Y32 is the lone aromatic residue in this site on a DUF1659 domain-containing protein from Bacillales. It sits on a target strand that leads into a loop carrying N34 and R36, followed by a helix that includes V43 through L54.Target sequence: MAAFNFDSASLKISYVTGVNEQGKAIVTSKTYRNVRDNVEASVVLSVVQAIASLSRYDFLLAEKTETETVDA

Starting minibinder, 91 residues: MKRYRIRIVDEEGEERVVRFSASDPELLLIVLRILARQVEERGGDADEIIEGIERLERNPAELERAYLLNKGSLKGILSGFKNMRVELTEE

Here is the predicted structure of the unmutated complex.
Amino acid sequence: MAAFNFDSASLKISYVTGVNEQGKAIVTSKTYRNVRDNVEASVVLSVVQAIASLSRYDFLLAEKTETETVDA
Amino acid sequence: MKRYRIRIVDEEGEERVVRFSASDPELLLIVLRILARQVEERGGDADEIIEGIERLERNPAELERAYLLNKGSLKGILSGFKNMRVELTEE
Repeated sequence: MAAFNFDSASLKISYVTGVNEQGKAIVTSKTYRNVRDNVEASVVLSVVQAIASLSRYDFLLAEKTETETVDA
Repeated sequence: MKRYRIRIVDEEGEERVVRFSASDPELLLIVLRILARQVEERGGDADEIIEGIERLERNPAELERAYLLNKGSLKGILSGFKNMRVELTEE
């Protein structure tokens, strides 16, 4: 029987740090690896809020990326 | 001042318990240092966290505000990453 199996997860937090010569936002991101399997969204939100609150830059968004393997 | 216990159990099941006294804002700094260490031990970049800790250490009003924003989430901050189970308890 085929199943998805958790492999890894990471959390990327992005900020606006400035504006370039063309007037477009400059975005920088930090990636935090080794997010655990089956983490609750409230836990992820706690981590994001804590880390973003430390930054002098404007918080833009956070993304959780999960990689799974498929096997039988 | 309140008394706290942090219990850390690593992937191998090895337990480490640290007890300390801290004011409420100082507790946030301790939690952030643990988070930064977890990130660095996994090869990550904790510069934003470390710079934030240093800024808060210099700015007591900012530290208090950061504590108020994060006080309900301190256990969550410590439990989002694999390889360690971390328990924070007020004694």

All structures and binding outcomes here are computed, not measured. Each round mutates the parent, the best design so far.

## Round 1: R42A

Binder R42 lies in helix 1, with unknown contacts because the starting design cannot be placed reliably. Is binding lost with R42A? No, predicted binding rises greatly, and this becomes the parent. A42 rests against target N34. Arginine may have been repelled by nearby positive residues such as target R33.

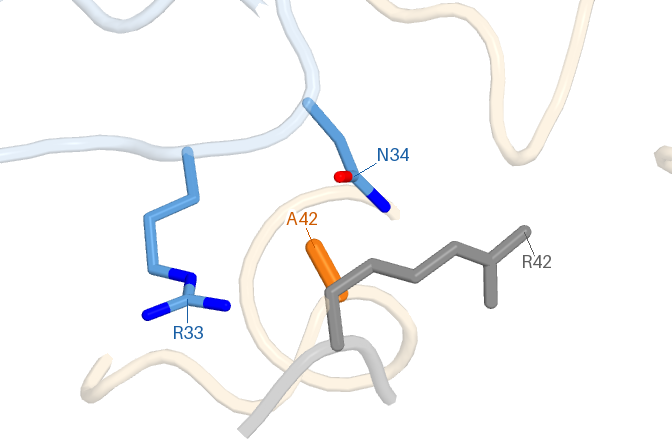
R42A, with the old side chain gray, the new one orange, and target R33 and N34 blue. The close-ups each come from a single predicted structure, whose polar contacts are dashed; the description keeps to bonds found in a majority of the models.

## Round 2: N70K

Binder loop residue N70 grazes target Q49, A50 and S53. Would N70K be expected to raise or lower binding? Lower it, and sharply. No reliable complex emerges, perhaps because a long, charged lysine fits poorly against the target helix.

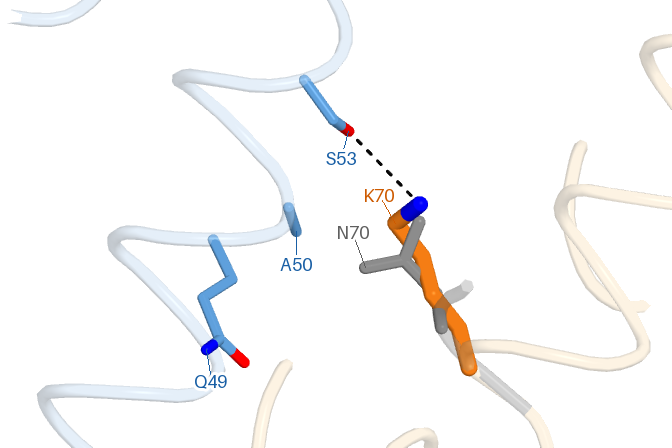
N70K beside target Q49, A50 and S53.

## Round 3: L32N, V39I, G72N, G76A

In binder helix 1, L32 meets target L54 and V39 meets target Y32. In the binder loop, G72 has no steady partner and G76 skims target V43, S46 and V47. With L32N, V39I, G72N and G76A, does the binder still hold on as well? Yes, about as well in the prediction, and the parent stays.

N32 and I39 keep the same partners, and A76 leans on target V43. Binder N70 gains a hydrogen bond to target Q49 while S73, S79 and R85 lose packing, so the changes may cancel.

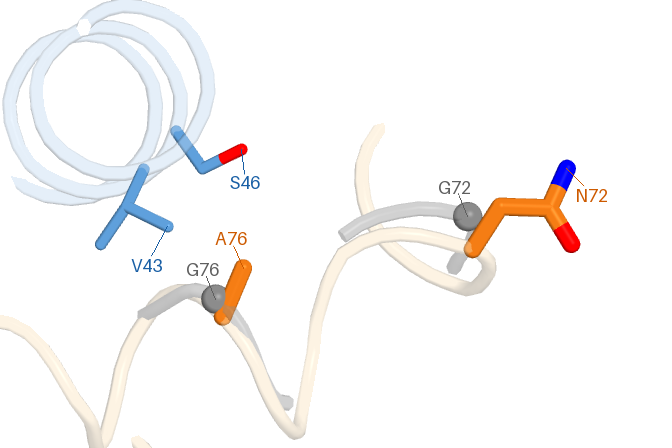
G76A and G72N with target V43 and S46.

## Round 4: A42L

Binder A42 touches target N34. Is A42L worth pursuing? Yes, it is predicted to bind better and becomes the parent. L42 keeps that packing and adds a backbone hydrogen bond to target N34. The backbones of binder F81 and M84 now bond to target R36, and N70 to target S53. The larger nonpolar side chain may help seat the neighboring loop.

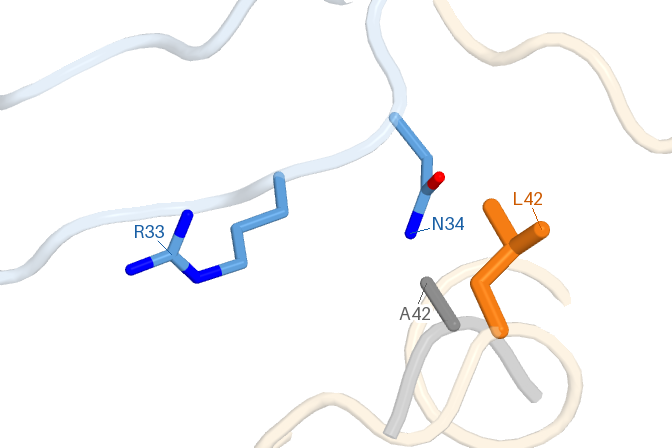
A42L beside target R33 and N34.

## Round 5: L56V, L69G, I77Q, G80L

Binder L56 (helix 2) contacts target L54, and the L69 backbone (helix 3) bonds to target Q49. In the loop, I77 lies against target S46 and A50, and G80 pairs backbones with target R36. Are L56V, L69G, I77Q and G80L together harmful or helpful? Helpful to the modelled complex, and all are carried forward.

L80 keeps the backbone bond and nestles among target V35, V39, V44 and V47. V56 retains its partner, G69 disengages, and Q77 only brushes target V43. Filling a valine-lined pocket plausibly helps, though no mutation here can be credited alone.

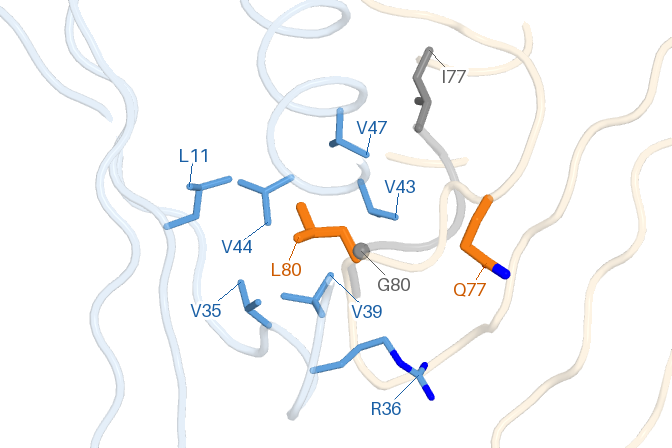
G80L and I77Q with target L11, V35, R36, V39, V43, V44 and V47.

## Round 6: K82L

Binder loop residue K82 touches target N34 and R36, making backbone and side-chain hydrogen bonds to N34. Does K82L bind less or more avidly than the parent? Less avidly, by prediction. L82 keeps the backbone pairing and reaches target V35, but that apparently cannot replace the lost side-chain bond.

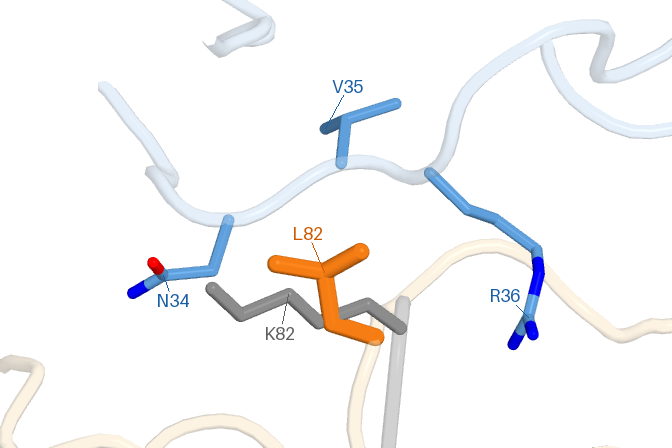
K82L with target N34, V35 and R36.

## Round 7: R85Q

Binder R85, in strand 3, lies against the similarly charged target R36. Is binding lost with R85Q? No, predicted binding is roughly preserved, and the parent stays. Q85 hardly reaches the arginine, so lost packing may offset reduced repulsion.

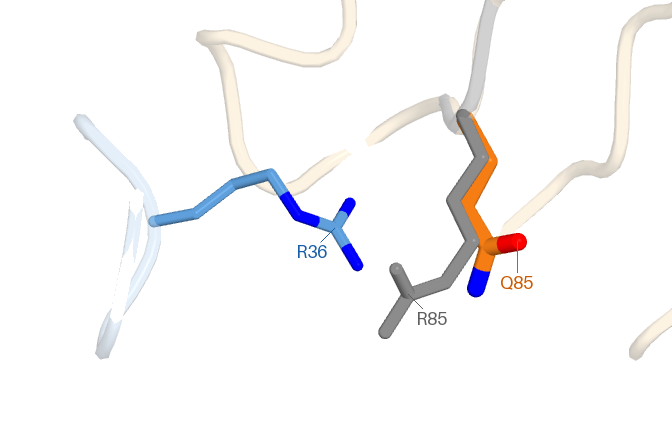
R85Q beside target R36.

## Round 8: S79V

Binder loop residue S79 lightly touches target R36, V39 and V43. Would S79V be expected to raise or lower binding? Lower it, most likely. V79 presses on target R36, while binder M84 loses its bond to that residue and L80 loses target V44. The branched side chain may displace the loop.

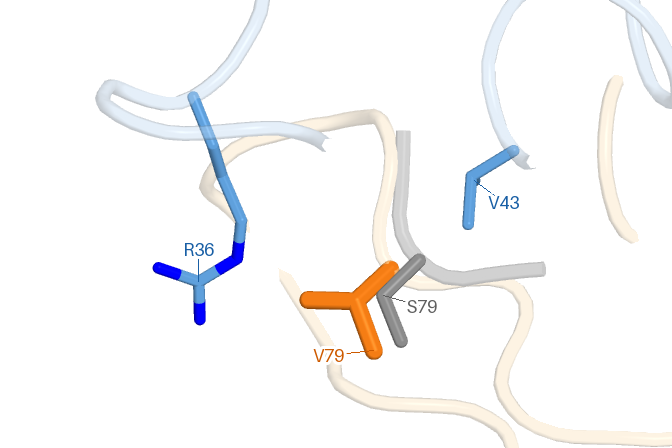
S79V with target R36 and V43.

## Round 9: G52A

Binder G52, in helix 2, just reaches target L54. Does G52A still hold on as well? No, it is predicted to hold far less well. A52 and binder A66 now both contact target L54. Added contacts do not explain the drop, though the methyl group may crowd a tight junction.

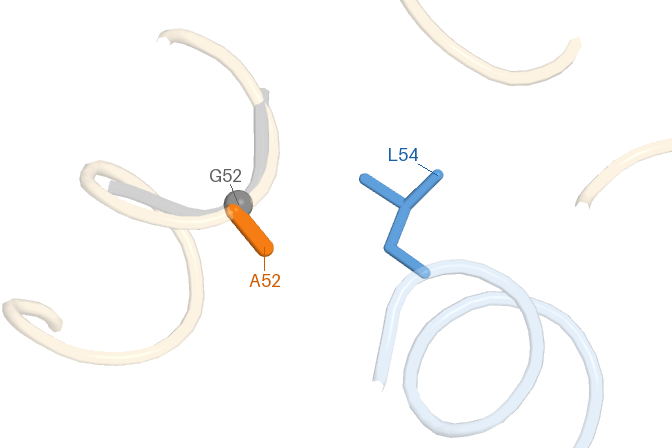
G52A beside target L54.

## Round 10: E14K, V39F, N70K, F81L

Binder E14 (strand 2) has no steady partner, V39 and loop residue F81 contact target Y32, and N70 meets target Q49. The F81 backbone also bonds to target R36. Is combining E14K, V39F, N70K and F81L worth pursuing? No, predicted binding is far worse, with no dependable placement. N70K, damaging alone on an earlier parent, may be sufficient cause.

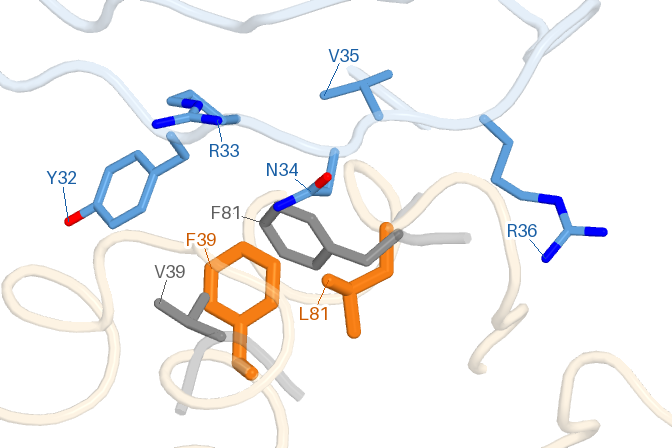
F81L and V39F laid onto the parent's pose, with target Y32 through R36.

## Round 11: L32V, D45K, S73D, Q77V

Binder L32 contacts target A50, I51 and L54. Among binder loop residues, D45 forms a salt bridge with target K30, S73 makes a backbone bond to target S46, and Q77 grazes target V43. Are L32V, D45K, S73D and Q77V harmful or helpful? Very harmful in the prediction, which yields no trustworthy complex. Facing target K30 with another lysine could contribute, but that effect is not isolated.

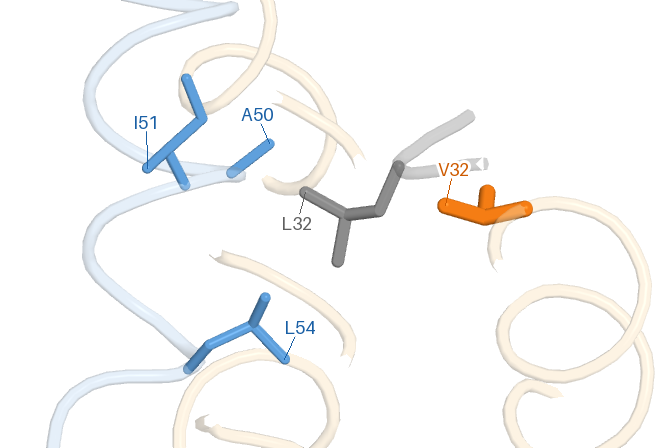
L32V laid onto the parent's pose, with target A50, I51 and L54.

## Round 12: A66V, N70K, G72N, S73P

Binder A66 (helix 3) sits on target S53, N70 and more faintly G72 touch target Q49, and S73 bonds to target S46. With A66V, N70K, G72N and S73P, is binding less or more avid? Far less avid, as computed, and the binder's position becomes uncertain. N70K is again suspect, and proline may also distort the loop.

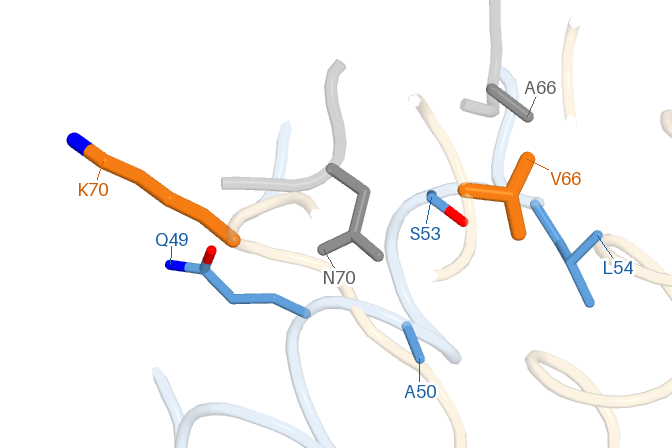
N70K and A66V laid onto the parent's pose, with target Q49, A50, S53 and L54.

## Round 13: L42N, A66V, K71E, F81G

Binder L42, A66 and F81 lie against target N34, S53 and Y32 respectively, and loop residue K71 skims target Q49. Is binding lost with L42N, A66V, K71E and F81G? Yes, predicted binding declines steeply, leaving no reliable arrangement. Removing nonpolar bulk at binder positions 42 and 81 is one possible cause.

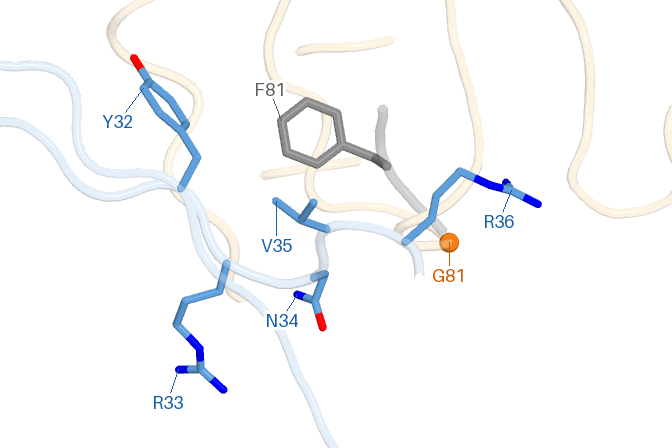
F81G laid onto the parent's pose, with target Y32 through R36.

## Round 14: L80Q

Binder L80 occupies the target's valine-lined pocket. Would L80Q be expected to raise or lower binding? Lower it, by a wide margin. The binder can no longer be placed with confidence. Glutamine is similar in size but polar, suggesting that the pocket needs a hydrophobic occupant.

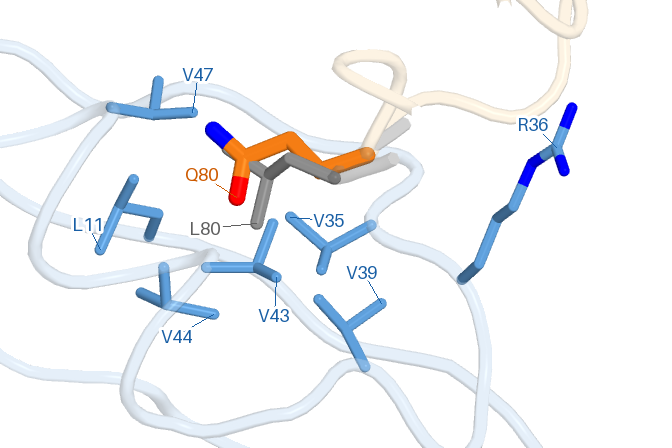
L80Q with target L11, V35, R36, V39, V43, V44 and V47.

## Round 15: L78Q

Binder loop residue L78 brushes target V43, S46 and V47. Does L78Q still hold on as well? No, its modelled grip is weaker. Q78 makes the same light contacts, so they offer no explanation; leucine may help shape the loop.

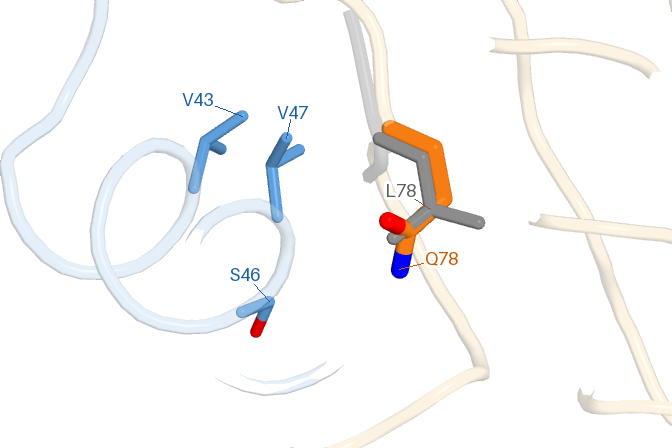
L78Q with target V43, S46 and V47.

## Round 16: V39I

Binder V39 rests on target Y32. Is V39I worth pursuing? Not for binding, which is predicted to be about unchanged, so the parent stays. I39 meets the same tyrosine, and its extra carbon seems to add little.

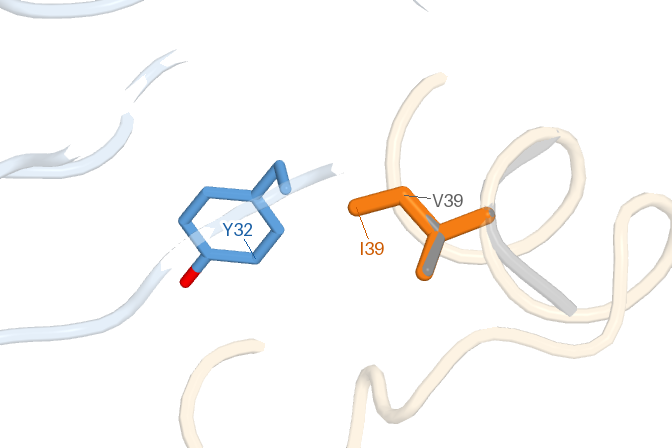
V39I beside target Y32.

## Round 17: L42Q

Binder L42 contacts target N34. Is L42Q harmful or helpful? Harmful to the predicted complex. Q42 keeps the contact and hydrogen-bonds to target N34 and the target R33 backbone. These bonds may not repay the cost of stripping water from an amide.

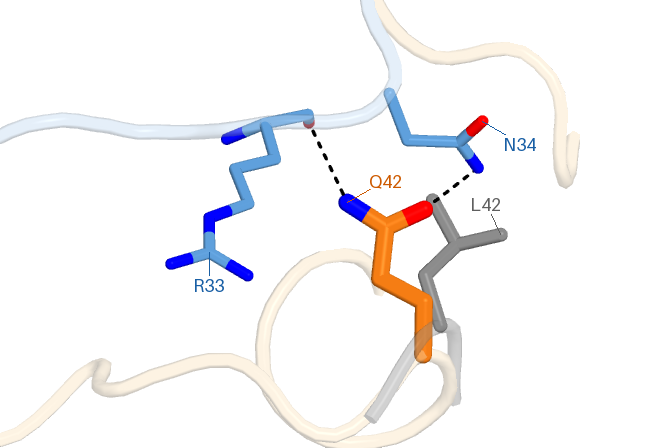
L42Q beside target R33 and N34.

## Round 18: K82D

Binder K82 bonds to target N34 and lies along target R36. Does K82D bind less or more avidly? Less avidly, in the prediction. D82 retains backbone pairing and packing but, like leucine, lacks the side-chain bond. Lysine's polar reach seems to matter more than opposing the arginine's charge.

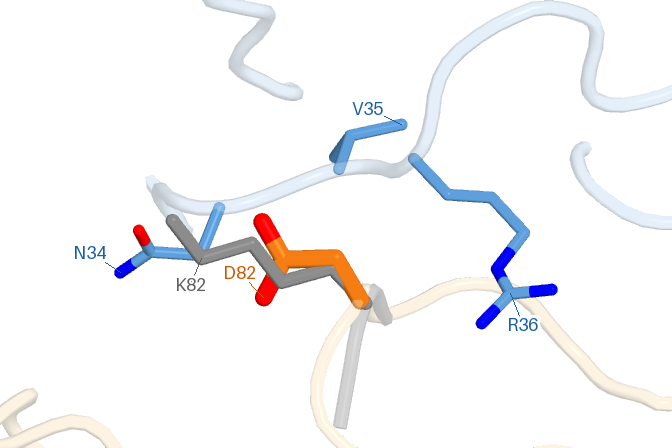
K82D with target N34, V35 and R36.

## Round 19: I49V

Binder I49, in helix 2, spans target Y32 and I51. Is binding lost with I49V? Yes, predicted binding declines. V49 keeps the tyrosine but loses target I51, probably because it is too short.

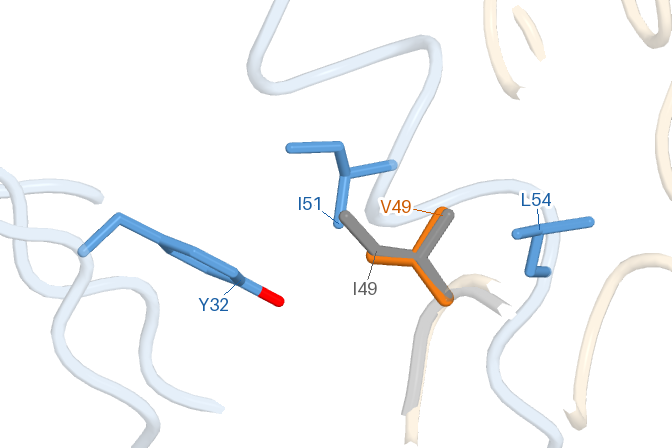
I49V with target Y32, I51 and L54.

## What the target wants

The best design overall is the round 5 variant, predicted to bind far better than the start. It carries R42L, L56V, L69G, I77Q and G80L.

Final sequence: MKRYRIRIVDEEGEERVVRFSASDPELLLIVLRILARQVEELGGDADEIIEGIERVERNPAELERAYLGNKGSLKGQLSLFKNMRVELTEE

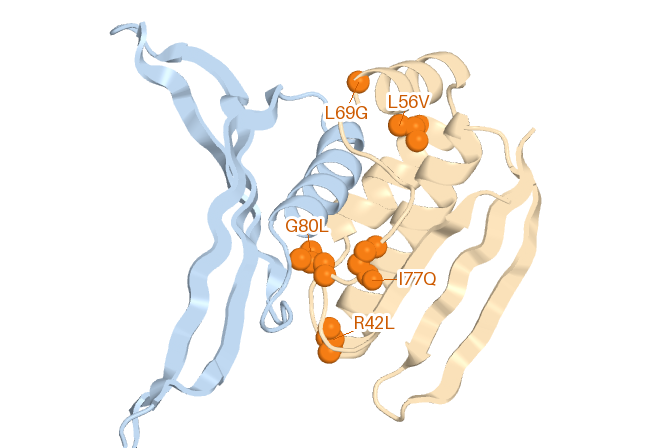
The final complex, with the target pale blue, the binder pale orange, and side chains that differ from the start as orange spheres.

The predictions favor a binder loop whose backbone bonds to target N34 and R36, with L80 in the valine-lined pocket and K82 reaching target N34. They prefer leucine at binder position 42 and isoleucine at 49, where it bridges target Y32 and I51. Binder V39 and F81 also cover the tyrosine, and D45 pairs with target K30, although F81 and D45 are never tested alone.

The predictions tolerate isoleucine at binder position 39 and glutamine at 85. They favor keeping G52, L78 and S79, and avoiding arginine at 42, lysine at 70 and a polar side chain at 80.